Designing an antibody Fv against a bacterial DUF4258 domain-containing protein

Target sequence: MINKYRQHAIKRMFERGITEFDIDLALSNGRVIEDYPNDYPLPSCLWLGYIGSRPIHIVFSDNHSFGERIIITVYEPNPTQWSEGFTTRVTS

Starting heavy and light variable domains: VH: QVQLQESGPGLVKPSETLSLTCSISGVSIGSRFWSWIRQSPGKGLEWIGYIDSDGYTDYNPSLKSRLTISVDTSKNQFSLKITSVTAADTAVYYCASAGFLLGGALLYWGQGTPVTVSS VL: EIVLTQSPATLSVSPGGRASLSCRASQSIDSDLSWYQQKPGQAPRLVIYGASNRATDISPRFSGSRSGTDFNLTISRMQSGDFAVYFCQQDYDTPFTFGQGTKLEIK

Predicted structure:
Amino acid sequence: MINKYRQHAIKRMFERGITEFDIDLALSNGRVIEDYPNDYPLPSCLWLGYIGSRPIHIVFSDNHSFGERIIITVYEPNPTQWSEGFTTRVTS
Amino acid sequence: QVQLQESGPGLVKPSETLSLTCSISGVSIGSRFWSWIRQSPGKGLEWIGYIDSDGYTDYNPSLKSRLTISVDTSKNQFSLKITSVTAADTAVYYCASAGFLLGGALLYWGQGTPVTVSS
Amino acid sequence: EIVLTQSPATLSVSPGGRASLSCRASQSIDSDLSWYQQKPGQAPRLVIYGASNRATDISPRFSGSRSGTDFNLTISRMQSGDFAVYFCQQDYDTPFTFGQGTKLEIK
Repeated sequence: MINKYRQHAIKRMFERGITEFDIDLALSNGRVIEDYPNDYPLPSCLWLGYIGSRPIHIVFSDNHSFGERIIITVYEPNPTQWSEGFTTRVTS
Repeated sequence: QVQLQESGPGLVKPSETLSLTCSISGVSIGSRFWSWIRQSPGKGLEWIGYIDSDGYTDYNPSLKSRLTISVDTSKNQFSLKITSVTAADTAVYYCASAGFLLGGALLYWGQGTPVTVSS
Repeated sequence: EIVLTQSPATLSVSPGGRASLSCRASQSIDSDLSWYQQKPGQAPRLVIYGASNRATDISPRFSGSRSGTDFNLTISRMQSGDFAVYFCQQDYDTPFTFGQGTKLEIK
């Protein structure tokens, strides 16, 4: 699986000093926390991973036909919007 | 089935603030990028900006100094404000969205709401 | 800013005929080009994305193609519902931009 980066993701990574190596690290030590099975044209998901102790959310879609993982956006989750170790959206 | 609906005043006085809301159903606001588009006879279709699932915004430079796009997660809504409006802001305003993978290609559109800037 | 120039401004086609609409980008945009159909009083409807992929529920009579910075939308066997205004749009880089439109009308 080869990571392909959408331009939006590159902008968000640059803003936060996150490298492609950091993304590989975060993808190696985390899990899917939300599924978007009805995303178009392919399903996507939200991943929680870590760069050291730094929590990172990654939205990606896997294109299995081409062996590609499309990195759509990347951000460091805000504790005012996320609870339970950045796994659950704050609804109130 | 994703549905979007614009709402807000159809008439705004010059120099005042245009304020619109897009109500979203069928999907969580956190699962998409959300866009505002406007259309006028003089300028055709014009992309205004988008907001991502984390609240990051990217605005058309021609409007950026007057423009705010924001999200209200509790209401599953996002909004548009344009300050200091003139007759050039008269248009039909659309909210729209693509799936995450489509980027700026817009699959879901609201029906559009006409806004007139007039005294 | 990336300019998209559509031609022709108006195209007249008989029912059952074939339409070919052109969109030229002012710079390379890879295949980040979409086509929309708009009927009077309605929002635009996505027809083609990524230069050549049909959107959901779009007839195979619609096809898109790219050659360098030149993009085409072709509609075969024109039906009454195909007469509308068509816009191209790029999402290669912000600000995203639209072409000025091609009106496809009955001959």

The target presents a basic helical face carrying His8, Lys11 and Arg12, a strand surface with Tyr36, Val59 and Ile72, and a loop running from Asp39 to Leu42. The starting Fv meets the helix largely through CDR-H2, and the strands and loop largely through CDR-H3.

All structures and effects on binding here are computed, not measured. Numbering is sequential along each chain. Binder residues are marked heavy or light, and unmarked residues belong to the target. Each mutant is made from, and compared with, the baseline, the best design so far.

1. Does light R54M, replacing a CDR-L2 arginine that only grazes Tyr40, help or harm binding? Neither, by prediction, and the baseline stands. Methionine is just as peripheral, so the charge here probably matters little.

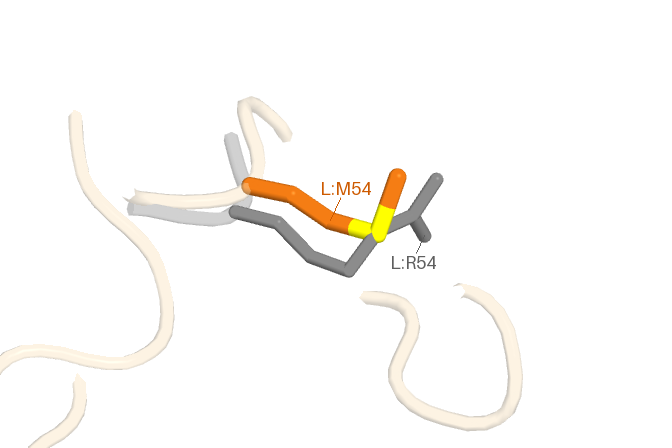
Light R54M, with the old side chain gray and the new one orange; target residues, blue in these close-ups, are too distant to be drawn here. Dashes in these pictures mark polar contacts in a single prediction; only those that persist from model to model count as bonds in the text.

2. Heavy Phe33 in CDR-H1 rests against His8 and Ile72. Does heavy F33Q gain or lose affinity? It is predicted to lose affinity and is dropped. Glutamine only brushes His8, and a polar amide probably cannot replace a ring covering this partly hydrophobic surface.

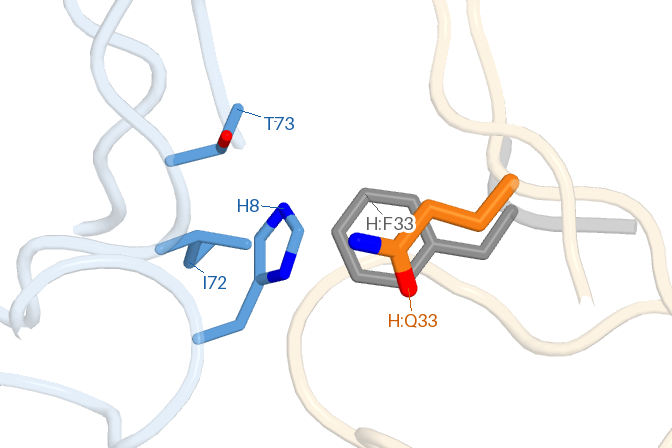
Heavy F33Q with target His8, Ile72 and Thr73.

3. Heavy Asp58 in CDR-H2 pairs with Lys11, while heavy Phe100 in CDR-H3 lies against Tyr36, Asp39, Val59 and Ile72. Could heavy D58R/F100R boost binding? No, predicted binding falls, and both are discarded. The arginines form salt bridges, heavy Arg58 with Glu15 and heavy Arg100 with Asp39. However, the first sits near the like-charged Lys11 and the second brings charge to a greasy patch, so either could be responsible.

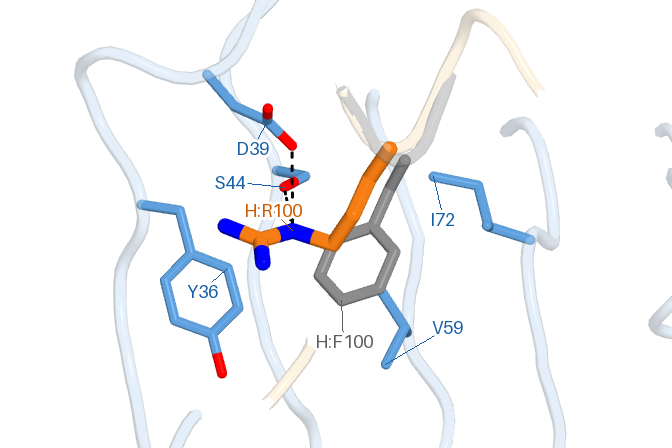
Heavy F100R with target Tyr36, Asp39, Val59 and Ile72.

4. Heavy Gly103 in CDR-H3 hardly reaches Arg6. Does heavy G103E compromise recognition? No, modelled recognition is essentially unaffected, and the baseline stays. Glutamate forms a salt bridge with Arg6, leans on His8 and hydrogen-bonds to its backbone. The cost of stripping water from the carboxylate may cancel these gains.

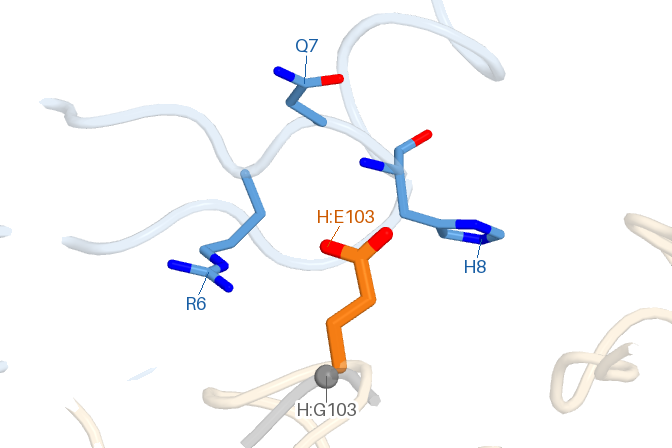
Heavy G103E with target Arg6, Gln7 and His8.

5. Heavy Asp54 in CDR-H2 pairs with Arg12 and touches Tyr75. Is binding impaired by heavy D54H? Yes, predicted binding is impaired, so aspartate stays. Histidine hydrogen-bonds to Tyr75 and reaches Trp82, but these contacts apparently cannot make up for the lost salt bridge.

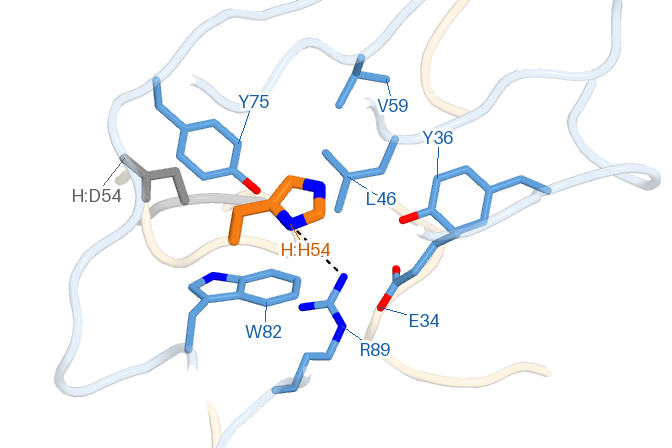
Heavy D54H with target Tyr75, Trp82 and Arg89.

6. Heavy Gly55 in CDR-H2 has no lasting contact, and light Ala55 in CDR-L2 skims Tyr40. Does heavy G55R/light A55V help or harm? It is predicted to help and becomes the baseline. The arginine just reaches Gln81 and the valine still skims Tyr40, while heavy Arg32 and heavy Leu101 gain hydrogen bonds involving the backbone at Asn38 and Asp39, respectively. The benefit may be indirect, and neither substitution can be credited alone.

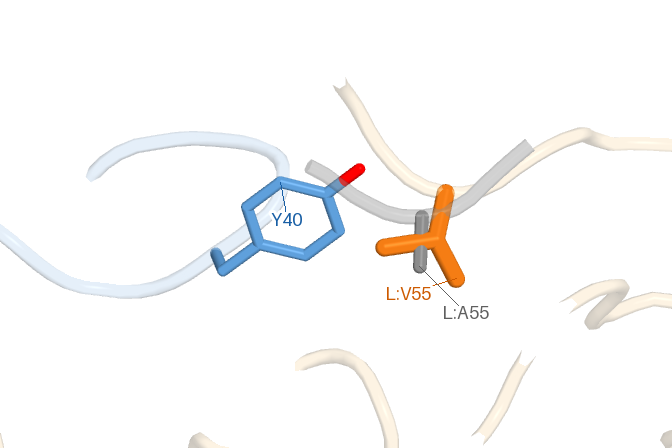
Light A55V with target Tyr40.

7. Heavy Phe100 now covers Tyr36, Val59 and Ile72, and its backbone bonds to Asp39. Does heavy F100L gain or lose affinity? Neither; computed affinity is about level, and phenylalanine stays. Leucine loses Val59 but keeps the rest, suggesting that a branched hydrophobe can fill enough of this space.

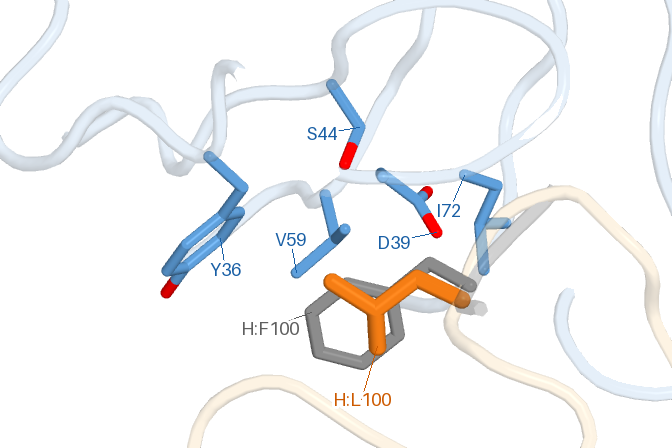
Heavy F100L with target Tyr36, Val59 and Ile72.

8. Could heavy F33T/F100H, replacing the rings over His8 and Ile72 and over Tyr36, Val59 and Ile72, boost binding? No, it is expected to reduce binding and is set aside. Threonine makes no stable contact, while histidine keeps the packing and adds hydrogen bonds to Asp39 and Ser44. Heavy Asp58 also loses Lys11. Removing heavy Phe33 is a plausible cause, given mutant 2, but is not isolated here.

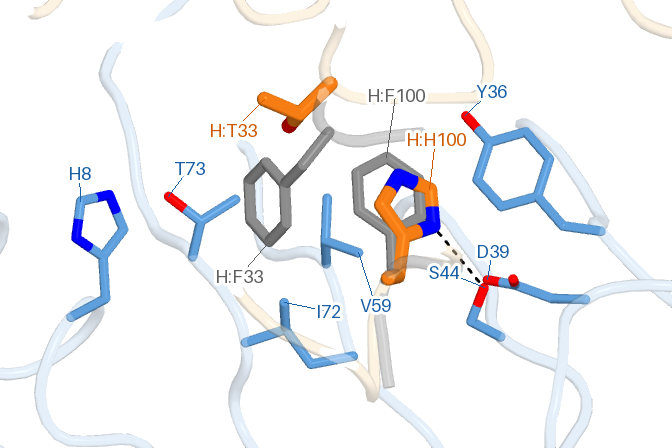
Heavy F33T/F100H with target His8, Tyr36, Asp39, Ser44 and Ile72.

9. Heavy Tyr56 in CDR-H2 spans His8, Arg12 and Glu15, hydrogen-bonding to the last. Does heavy Y56L compromise recognition? Yes, in the model it does, so tyrosine stays. Leucine touches only Arg12, heavy Asp54 shifts from Arg12 to Arg16, and light Asp93 loses Lys11. The broad ring and its hydroxyl probably suit this polar helix better.

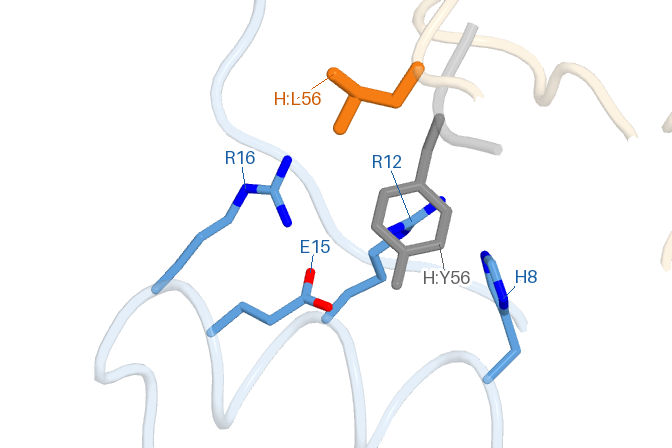
Heavy Y56L with target His8, Arg12, Glu15 and Arg16.

10. Light Tyr49, a framework residue, lies against Tyr40 and Pro41. Is binding impaired by light Y49I? No, predicted binding is preserved, and the baseline is unchanged. Isoleucine retains only a faint contact with Tyr40, so the original packing seems dispensable, perhaps because CDR-H3 also holds this loop.

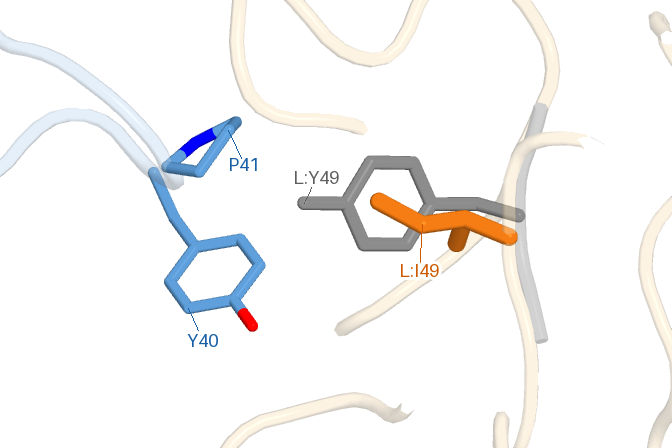
Light Y49I with target Tyr40 and Pro41.

11. Heavy Gly99 in CDR-H3 lies just within reach of Asp39. Does heavy G99P help or harm? It helps, by prediction, and is carried forward. Proline settles against Tyr40, and heavy Arg32 trades its bond to Asn38 for a salt bridge with Asp39. Proline likely stiffens the loop while offering the tyrosine a nonpolar surface.

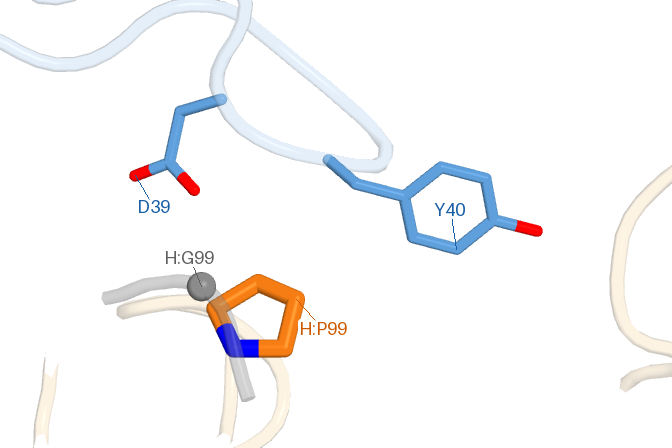
Heavy G99P with target Asp39 and Tyr40.

12. Heavy Gly30 in CDR-H1 now only brushes Tyr36 and Arg89. Does heavy G30N gain or lose affinity? Neither; predicted affinity hardly moves, and glycine stays. Asparagine leans on Arg89 and hydrogen-bonds to it, but such a bond at the rim may be worth little more than one to water.

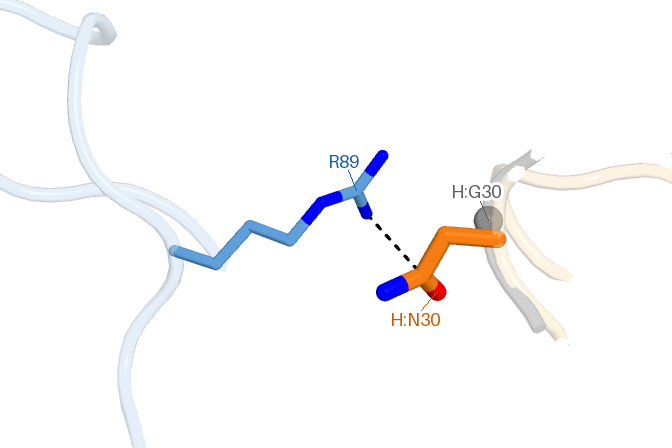
Heavy G30N with target Arg89.

13. In this baseline, heavy Phe100 contacts Tyr36, Asp39, Val59 and Ile72. Could heavy F100M boost binding? No, modelled binding weakens, and the mutant is dropped. Methionine keeps only Val59 and Ile72. Since the tolerated leucine kept Tyr36 and a backbone bond to Asp39, that side of the patch may matter more than Val59.

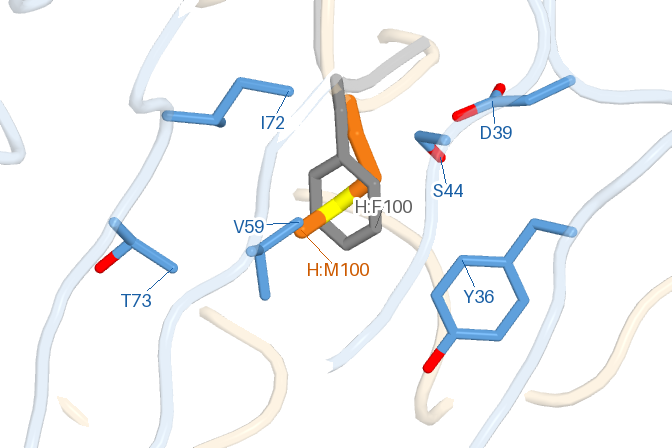
Heavy F100M with target Tyr36, Asp39, Val59 and Ile72.

14. Heavy Asp54 still pairs with Arg12 and touches Tyr75. Does heavy D54V compromise recognition? Yes, predicted recognition suffers, and aspartate is retained. Valine keeps Tyr75 but, like histidine, forfeits the salt bridge, which points to the negative charge as the useful feature.

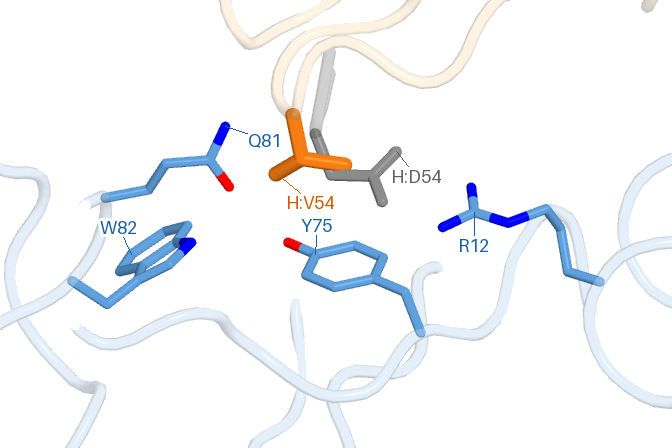
Heavy D54V with target Arg12, Tyr75 and Gln81.

15. Heavy Gly103 currently has no persistent contact. Is binding impaired by heavy G103V? Not at all; predicted binding is enhanced, and this is the new baseline. Valine nestles against Arg6, light Asp32 gains a salt bridge to that arginine, and heavy Asp52 reaches Thr73. Unlike glutamate, valine may fill the gap without the cost of burying a charge.

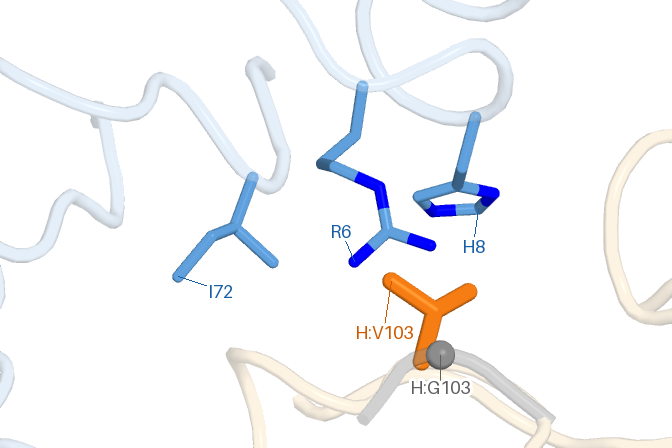
Heavy G103V with target Arg6, His8 and Ile72.

16. Heavy Asp52 in CDR-H2 pairs with Arg12 and hydrogen-bonds to His8 and Thr73. Does heavy D52E help or harm? It is computed to help and is kept. Glutamate gives up His8 but holds both other partners and lies along Arg12. Heavy Tyr50, Ser53 and Arg55 gain hydrogen bonds to Arg12, Arg89 and Gln81, respectively, while heavy Asp54 loses Arg12 and heavy Tyr56 loses His8 and Glu15. The longer acid probably lets the loop reseat more favorably.

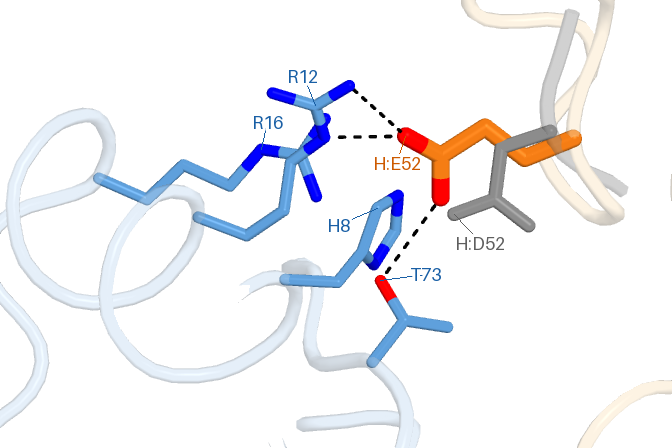
Heavy D52E with target His8, Arg12, Arg16 and Thr73.

17. Heavy Asp54 now pairs with Arg16 beside Tyr75, and heavy Phe100 covers Tyr36, Val59 and Ile72. Does heavy D54N/F100I gain or lose affinity? It loses a great deal of predicted affinity and is rejected. Asparagine keeps Tyr75 without the salt bridge, isoleucine misses Val59, and the CDR-H2 bonds to Arg89 and Gln81 disappear. The lost charge fits mutants 5 and 14, though isoleucine may share the blame.

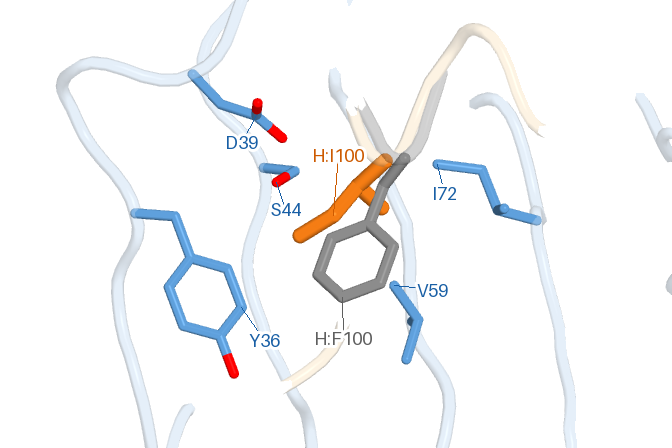
Heavy F100I with target Tyr36, Asp39, Val59 and Ile72.

The best design is mutant 16, carrying heavy D52E/G55R/G99P/G103V and light A55V. It is predicted to bind far better than the starting Fv, with a confidently modelled interface.

Its sequence: VH: QVQLQESGPGLVKPSETLSLTCSISGVSIGSRFWSWIRQSPGKGLEWIGYIESDRYTDYNPSLKSRLTISVDTSKNQFSLKITSVTAADTAVYYCASAPFLLVGALLYWGQGTPVTVSS VL: EIVLTQSPATLSVSPGGRASLSCRASQSIDSDLSWYQQKPGQAPRLVIYGASNRVTDISPRFSGSRSGTDFNLTISRMQSGDFAVYFCQQDYDTPFTFGQGTKLEIK

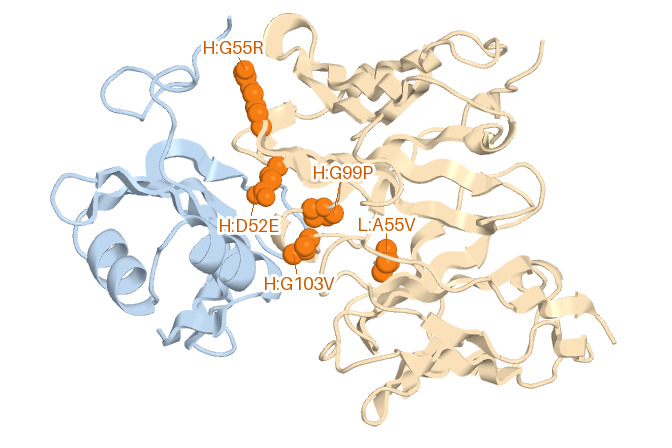
The final complex, with the target pale blue, the binder pale orange and the side chains that differ from the start as orange spheres.

Against this target, the predictions favor acids facing the basic helix: glutamate at heavy 52 for Arg12 and aspartate at heavy 54 for Arg12 or Arg16. Heavy Asp58 and light Asp93 meet Lys11, though neither is tested alone. Aromatic rings are favored at heavy 33, over His8 and Ile72, and at heavy 56, against Arg12. The patch around Tyr36 takes phenylalanine or leucine at heavy 100, while proline at heavy 99 and valine at heavy 103 add compact nonpolar contacts with Tyr40 and Arg6. Heavy Arg55 and light Val55 are supported only as a pair.

The predictions argue against neutralizing heavy 54, replacing the rings at heavy 33 or 56 with smaller side chains, and putting methionine at heavy 100. Extra polar contacts at heavy 30 or 103 bring no clear predicted gain by themselves.